Researcher: An arginine projects from one strand of the target, amid a patch of basic side chains and beside a loop containing asparagine, alanine and glycine. The target is the UPF0235 protein E2A64_00925 from Hyphomicrobiales, possibly just one domain of it, and the design is a 91-residue minibinder.

Target sequence: MTRLEGRIRFEVRLTPNAGRDEVSGLGEDADGKPHLKIRVTAIPEKGKANKALIALLSKSLRVPKGAIAIVSGETNRVKTLEIEGQPAEIETALNELVAG

Starting binder: SEERLKEVLEEMLQRAEDFIRKNMPELSTDKIEKMIEKGRRLRVRSFRELKNKFENVMDDFIDKEIKDPKEARPLNILVDKLTDEAKRRLQ

The predicted pose of the binder on its target:
Amino acid sequence: MTRLEGRIRFEVRLTPNAGRDEVSGLGEDADGKPHLKIRVTAIPEKGKANKALIALLSKSLRVPKGAIAIVSGETNRVKTLEIEGQPAEIETALNELVAG
Amino acid sequence: SEERLKEVLEEMLQRAEDFIRKNMPELSTDKIEKMIEKGRRLRVRSFRELKNKFENVMDDFIDKEIKDPKEARPLNILVDKLTDEAKRRLQ
Repeated sequence: MTRLEGRIRFEVRLTPNAGRDEVSGLGEDADGKPHLKIRVTAIPEKGKANKALIALLSKSLRVPKGAIAIVSGETNRVKTLEIEGQPAEIETALNELVAG
Repeated sequence: SEERLKEVLEEMLQRAEDFIRKNMPELSTDKIEKMIEKGRRLRVRSFRELKNKFENVMDDFIDKEIKDPKEARPLNILVDKLTDEAKRRLQ
């Protein structure tokens, strides 16, 4: 998780075509870099999975959809997201979400 | 306990292997066995780790080996079912 001025940046691993929409918790890539794991029922076509990802995070973190952007990896499972807003508040919400 | 978590993980891996062999017989036996061995090497110290690491192994396998989303979806559903069952068994 990276704090920037007026926003926070973090990585997500998205599983499309899942049985349910869910924030699954923290995971790591092969290099030990952390990411937030997310499952959505949407198929991985025509941006449907990305829209579902944004909708799920908006609901889970109680932030507007417009505050959430995919800044890299739009076509990859592992994506970099940014959320506009107060970084401390968003970081607290993210930590609560992954703590369960 | 870690021993209980490992037992549950082994059962989840076995059920995934059985499902794949039954429903996707065209998939390489070697690739299936490689995925299962990777799962057996996982170190899991909590249900959260078990769920996340099992999901990663299955996601990687699906990405590499199952290109049709219609074929992948039943396996994704099984993964969700297995992790739900594991949660109930470990609580």

How do they fit together?

Modeller: All structures and outcomes here are computed predictions, and none is an experimental measurement. That arginine is the target's Arg39, with Arg13, Lys37 and Arg77 as its basic neighbours. The binder's third helix lies across this patch, while its fourth follows the target's loop from Pro16 to Arg20. Each trial is compared with the parent, the best design so far, and its replacements are carried forward only if it ranks better.

Researcher: What do A72I and N76R do together in the fourth helix?

Modeller: The pair ranks better and enters the parent. The binder's Ala72 only grazes the target's Asn17, whereas isoleucine rests against it. The binder's Asn76 hydrogen-bonds to the backbone of Asn17. Arginine bonds to the Pro16 backbone instead, still covers Asn17 and Ala18, and extends to Thr15. Fuller coverage of the loop may outweigh bringing a positive charge near the target's Arg39, but neither replacement can be credited alone.

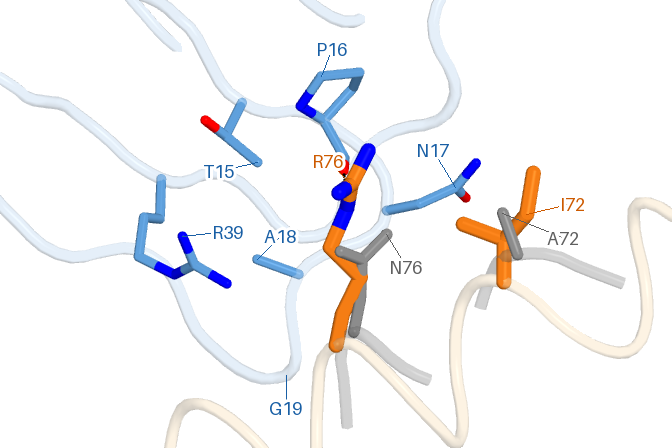
N76R and A72I near the target's Thr15 to Gly19 and Arg39, with old side chains gray, new ones orange and target residues blue. These views use one predicted model apiece and draw its polar contacts as dashes; the text goes by what most predictions agree on, which may be fewer bonds.

Researcher: And N52S, in the third helix?

Modeller: The predicted effect is positive, so it is kept. The binder's Asn52 hydrogen-bonds to the target's Lys37 through both side chain and backbone. Serine retains the backbone link and adds a hydrogen bond to the backbone of the target's Leu26. A small polar group probably sits comfortably this close to the strand.

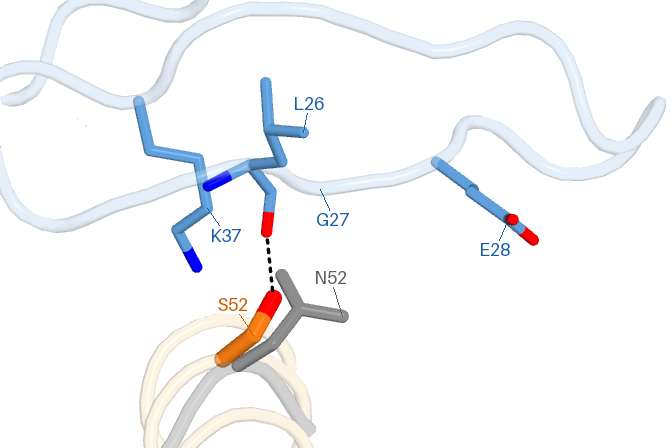
N52S beside the target's Leu26, Gly27, Glu28 and Lys37.

Researcher: How does V79Y fare in the fourth helix?

Modeller: It ranks far worse. The binder's Val79 only brushes the target's Arg39, and with tyrosine the complex has no reliable predicted arrangement. There may be too little room for a ring, though there are no trustworthy new contacts to check that against.

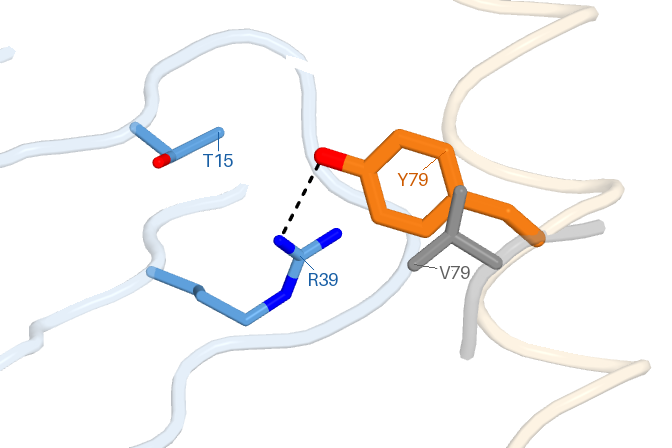
V79Y with the target's Thr15 and Arg39.

Researcher: What about E55L, in the third helix?

Modeller: The modelled interface deteriorates sharply. The binder's Glu55 forms a salt bridge with the target's Lys37, despite lying near the acidic Glu22. Leucine touches Lys37 and Arg39 but cannot pair with their charges, and the binder's Ser52 also loses its backbone link to Lys37. Nonpolar contact appears to be a poor substitute for the acid.

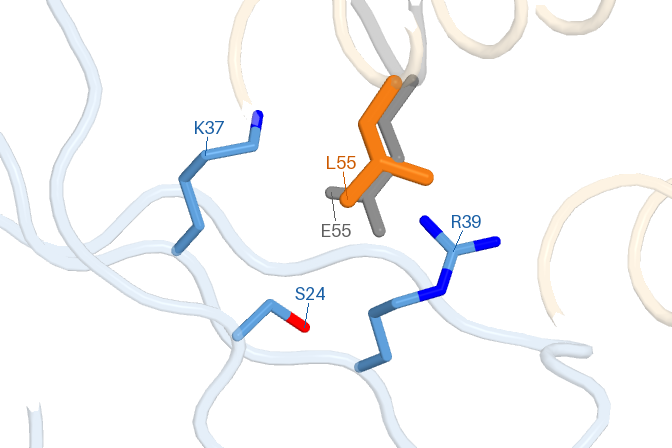
E55L among the target's Ser24, Lys37 and Arg39.

Researcher: Suppose N56R and R76Q come together, one in each of those helices.

Modeller: That is predicted to be very damaging, and the binder can no longer be placed with confidence. In the parent, its Asn56 hydrogen-bonds to the target's Arg13 and Lys37, so an arginine there would face positive charges. Glutamine at 76 also shortens the side chain covering the loop. Either replacement, or both, could be responsible.

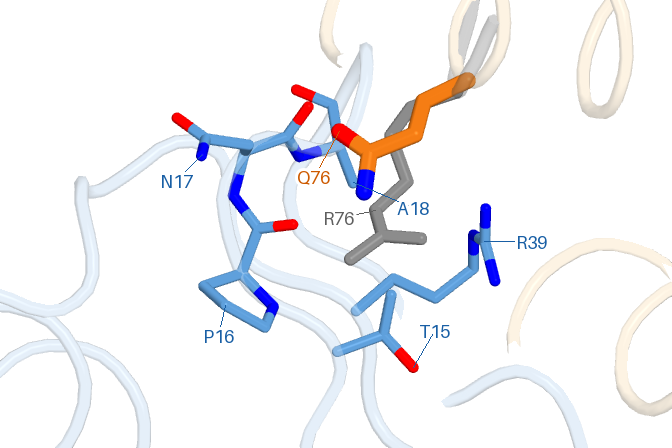
R76Q, with the variant laid onto the parent's pose, near the target's Thr15 to Ala18 and Arg39.

Researcher: What happens with S52T plus R76K?

Modeller: This pair ranks much worse. The binder's Thr52 keeps the hydrogen bond to the target's Leu26 and presses against Gly25, Leu26 and Lys37, but loses the backbone link to Lys37. Its Lys76 still bonds to the target's Pro16 backbone while giving up Ala18. These modest shifts do not clearly explain so large a drop, or show which replacement causes it.

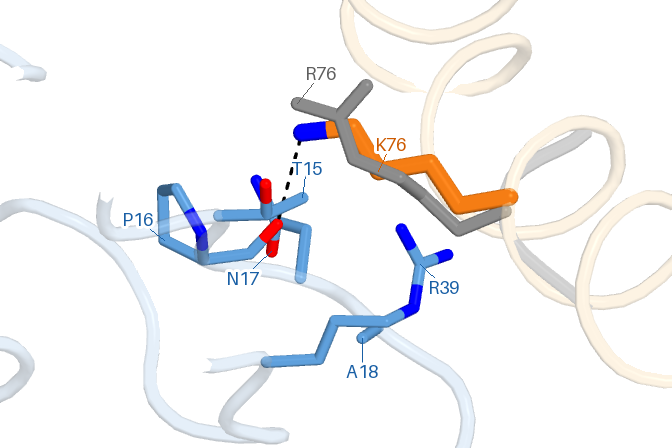
R76K alongside the target's Thr15 to Ala18 and Arg39.

Researcher: And N56D on its own?

Modeller: It is predicted to bind better and joins the parent. The binder's Asn56 offers neutral hydrogen bonds to the target's Arg13 and Lys37, and aspartate turns these into salt bridges. The binder's Ser52 gains a hydrogen bond to Lys37 too. With the shape almost unchanged, the added negative charge is the likely benefit.

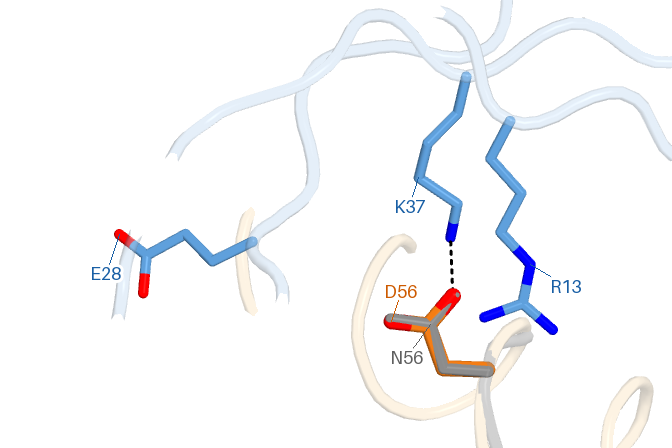
N56D with the target's Arg13, Glu28 and Lys37.

Researcher: What does D80E do in the fourth helix?

Modeller: The modelled interface improves, and this replacement is carried forward. The binder's Asp80 already hydrogen-bonds to the target's Gly19 backbone, touches Arg20 and pairs with Arg39. Glutamate preserves all that, fits more closely against Gly19 and Arg39, and is no longer near the target's acidic Glu22. The binder's Ile77 also settles against Gly19. The extra methylene seems to place the same charge more favorably.

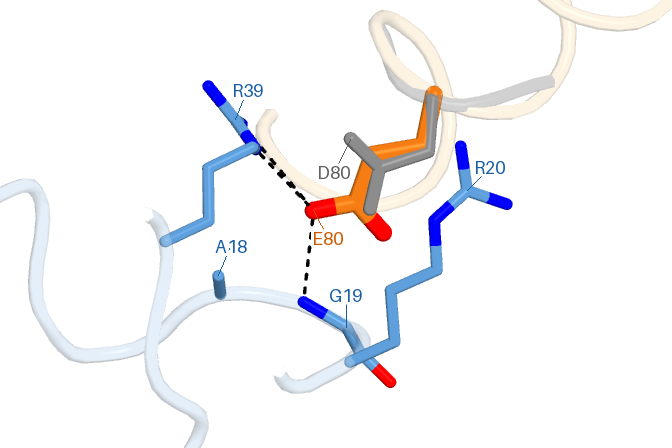
D80E beside the target's Ala18, Gly19, Arg20 and Arg39.

Researcher: How about D59N, in the third helix?

Modeller: The predicted effect is negative. The binder's Asp59 forms a salt bridge with the target's Arg39, whereas asparagine merely skims Arg13 and Thr15. The binder's Glu55 picks up Arg39, but its Lys51 also ends up near that arginine and loses its pairing with the target's Glu22. The rearrangement apparently fails to make up for the missing charge.

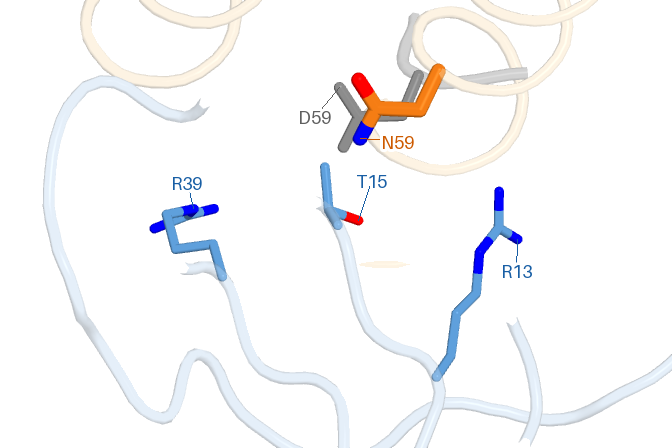
D59N near the target's Arg13, Thr15 and Arg39.

Researcher: And D59N combined with I77F?

Modeller: The combination ranks far worse than the parent, with no dependable model of the complex. Besides removing the acid at 59, it puts a ring where the binder's Ile77 meets the target's Gly19. Since D59N alone costs less, phenylalanine probably adds harm, perhaps through crowding, though its effect alone is unknown.

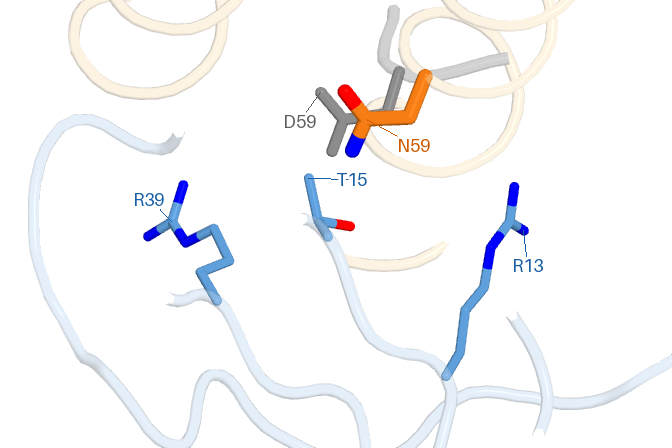
D59N from the paired variant, with the target's Arg13, Thr15 and Arg39.

Researcher: What comes of R73Q, in the fourth helix?

Modeller: It is predicted to be tolerated, ranking about the same, so the parent keeps arginine. The binder's Arg73 lies against the target's Asn17 and hydrogen-bonds to it and to the backbones of Ala18 and Thr41. Glutamine retains only the Ala18 bond, which suggests that the other contacts contribute little overall.

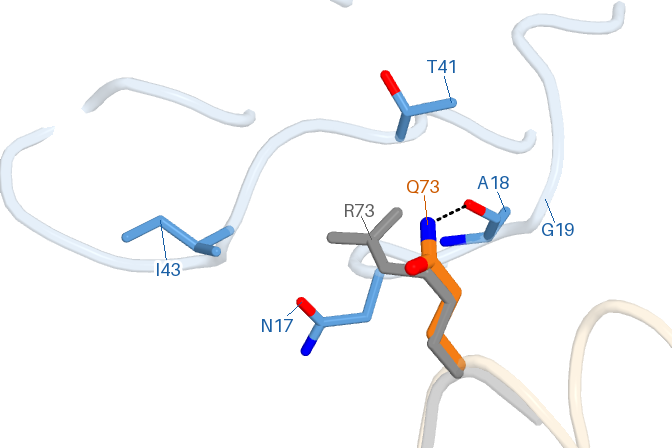
R73Q with the target's Asn17, Ala18, Gly19, Thr41 and Ile43.

Researcher: What is the outcome of E80Y?

Modeller: It is predicted to bind much worse. Tyrosine touches the target's Arg20 but lacks the glutamate's hydrogen bond to Gly19 and salt bridge with Arg39. The binder's Ile77 also leaves Gly19, and its Asp84 loses a salt bridge with Arg20. The ring seems to disturb its neighbours as well as removing the charge.

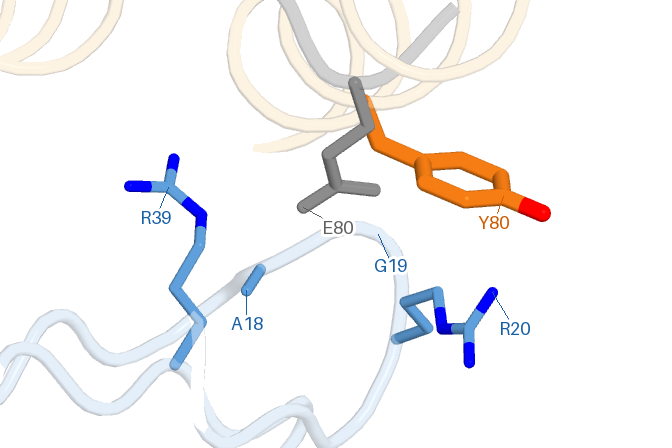
E80Y next to the target's Ala18 to Arg20 and Arg39.

Researcher: And E80L?

Modeller: Leucine ranks worse. It still lies against the target's Gly19 and Arg20, but it can make neither the glutamate's hydrogen bond nor its salt bridge, and the binder's Ile77 loses touch with Gly19. Filling the space is apparently not enough here.

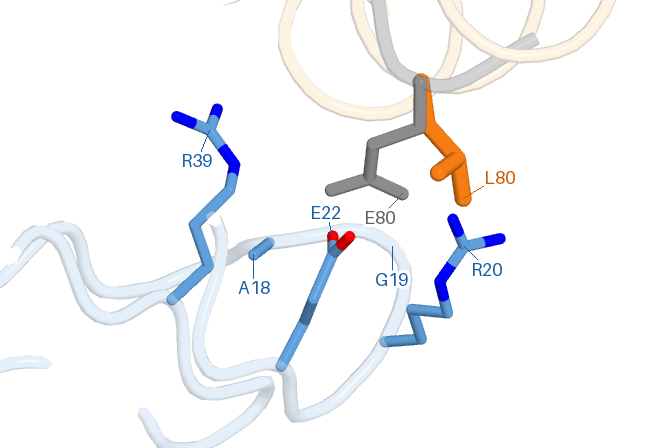
E80L among the target's Ala18 to Arg20, Glu22 and Arg39.

Researcher: How does R76E compare with the parent?

Modeller: The predicted effect is strongly negative. The binder's Glu76 gains a salt bridge and a backbone hydrogen bond with the target's Arg39, and still touches Thr15 and Asn17. However, it loses the arginine's bond to the Pro16 backbone and its contact with Ala18, while the binder's Ser52 lets go of its hydrogen bonds to Lys37. Fitting the loop seems to matter more at this position than complementing the nearby charge.

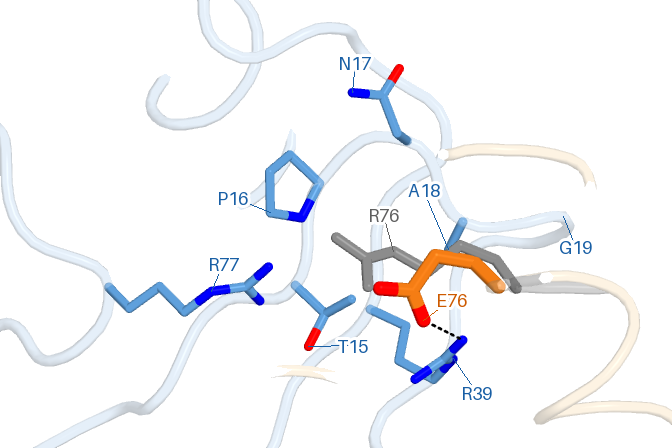
R76E with the target's Thr15 to Gly19, Arg39 and Arg77.

Researcher: What about E80R?

Modeller: This is predicted to be severely damaging. Arginine lies against the target's Arg20 and Glu22, without the glutamate's links to Gly19 and Arg39, and the binder's Lys51 loses its salt bridge with Glu22. Repulsion from Arg20 plausibly compounds the loss of the acid.

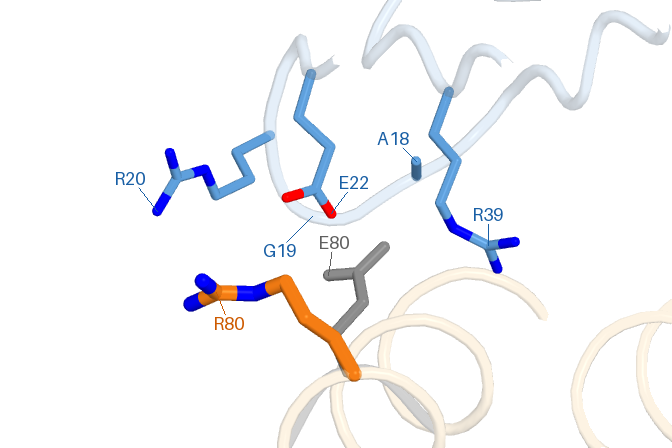
E80R beside the target's Ala18 to Arg20, Glu22 and Arg39.

Researcher: And R76L?

Modeller: The modelled interface deteriorates greatly. Leucine keeps contact with the target's Thr15 and Ala18, but not Asn17, and its side chain cannot hydrogen-bond to Pro16. The binder's Lys51 and Glu55 also lose interactions with the target's Ser24. Relieving the repulsion from Arg39 does not appear to repay a weaker hold on the loop.

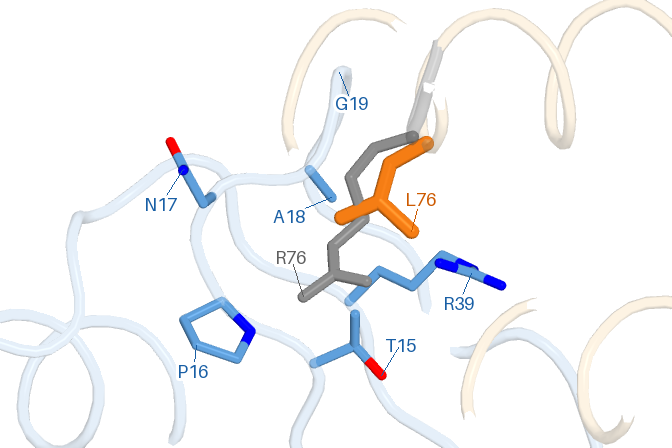
R76L near the target's Thr15 to Gly19 and Arg39.

Researcher: Where does E80V land?

Modeller: It ranks worse than the parent. Of the glutamate's partners on the target, valine reaches only Arg20, and the binder's Ile77 again parts from Gly19. Like leucine, it costs less than tyrosine or arginine, which suggests that losing the acid hurts and that a large replacement hurts further.

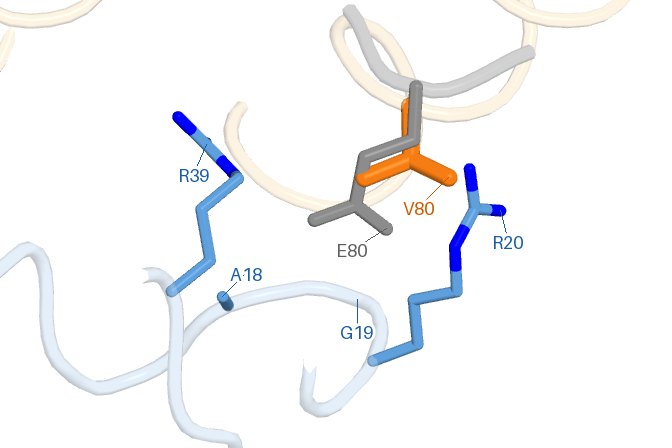
E80V with the target's Ala18 to Arg20 and Arg39.

Researcher: What follows from K51E with D56S, both in the third helix?

Modeller: The pair is predicted to bind far worse, and where the binder sits becomes uncertain. In the parent, its Lys51 pairs with the target's Glu22 and bonds to the Ser24 backbone, so glutamate would set acid against acid. Serine at 56 cannot form aspartate's salt bridges with the target's Arg13 and Lys37. Both are plausible causes, and this trial cannot separate them.

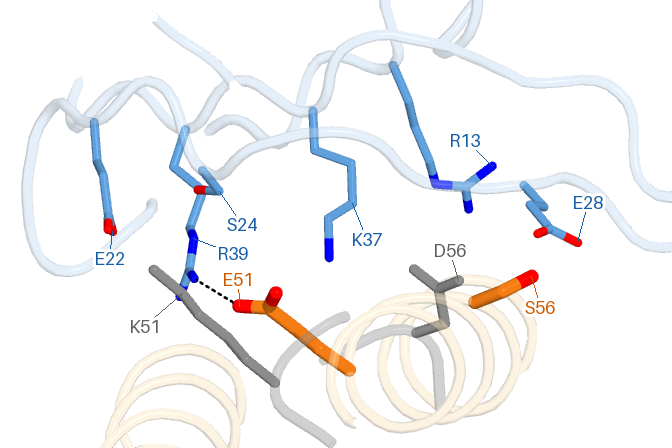
K51E and D56S with the target's Arg13, Glu22, Ser24, Glu28, Lys37 and Arg39.

Researcher: And R76P?

Modeller: Proline ranks far worse. The arginine's contacts with the target's loop vanish, and the position makes only a backbone hydrogen bond to Arg39. The binder's Asp60 also loses its salt bridge with the target's Arg77. Proline cannot donate the backbone hydrogen bond a helix needs, so it may distort the fourth helix too.

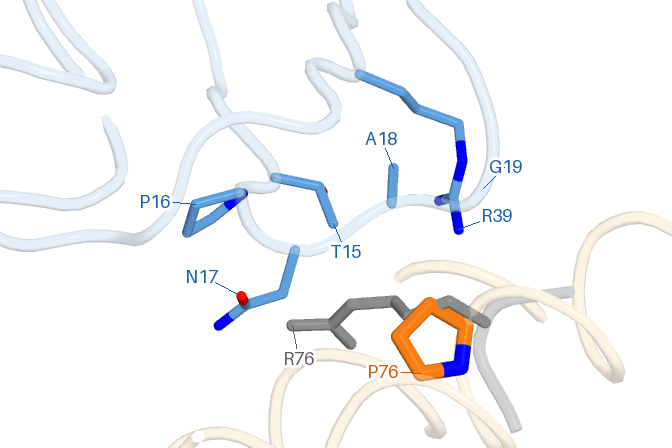
R76P alongside the target's Thr15 to Gly19 and Arg39.

Researcher: Which design is best overall?

Modeller: The one carrying N52S, N56D, A72I, N76R and D80E. It ranks far better than the starting design, and its interface is predicted with confidence.

Final binder: SEERLKEVLEEMLQRAEDFIRKNMPELSTDKIEKMIEKGRRLRVRSFRELKSKFEDVMDDFIDKEIKDPKEIRPLRILVEKLTDEAKRRLQ

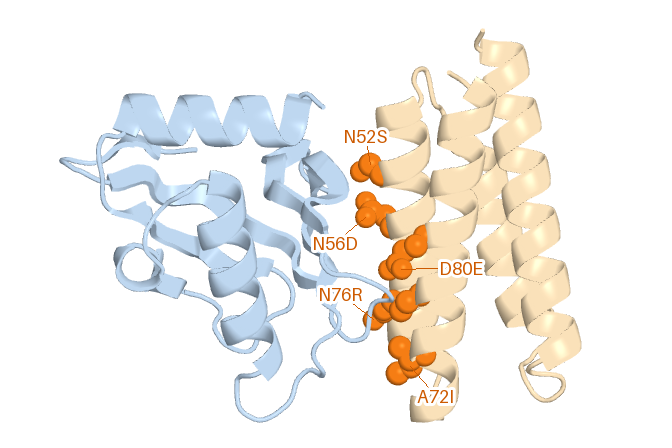
The whole final complex, with the target pale blue, the binder pale orange and side chains that differ from the start as orange spheres.

Researcher: So what does this target want from a binder?

Modeller: The predictions favor acids facing its basic patch: the binder's Glu55 for the target's Lys37, Asp56 for Arg13 and Lys37, and Asp59 and Glu80 for Arg39. At 80, glutamate is preferred to aspartate and also bonds to the target's Gly19 backbone. The binder's Asp60, Asp63 and Asp84 add salt bridges in the model, and its Arg48 meets the target's Ala99, but no trial tests them.

Elsewhere, the favored side chains fit the target's backbone. The binder's small Ser52 reaches the strand at Leu26, while Arg76 lies along the loop and bonds to Pro16, with Ile72 against Asn17. The binder's Lys51 complements the target's Glu22, although it is only replaced as part of a pair. Position 73 accepts glutamine as well as arginine.

The predictions argue against removing the acids at binder positions 55, 59 and 80, putting tyrosine at 79 or 80, and probably putting phenylalanine at 77. They also disfavor leucine, proline or glutamate at 76, where even a new salt bridge does not make up for losing arginine.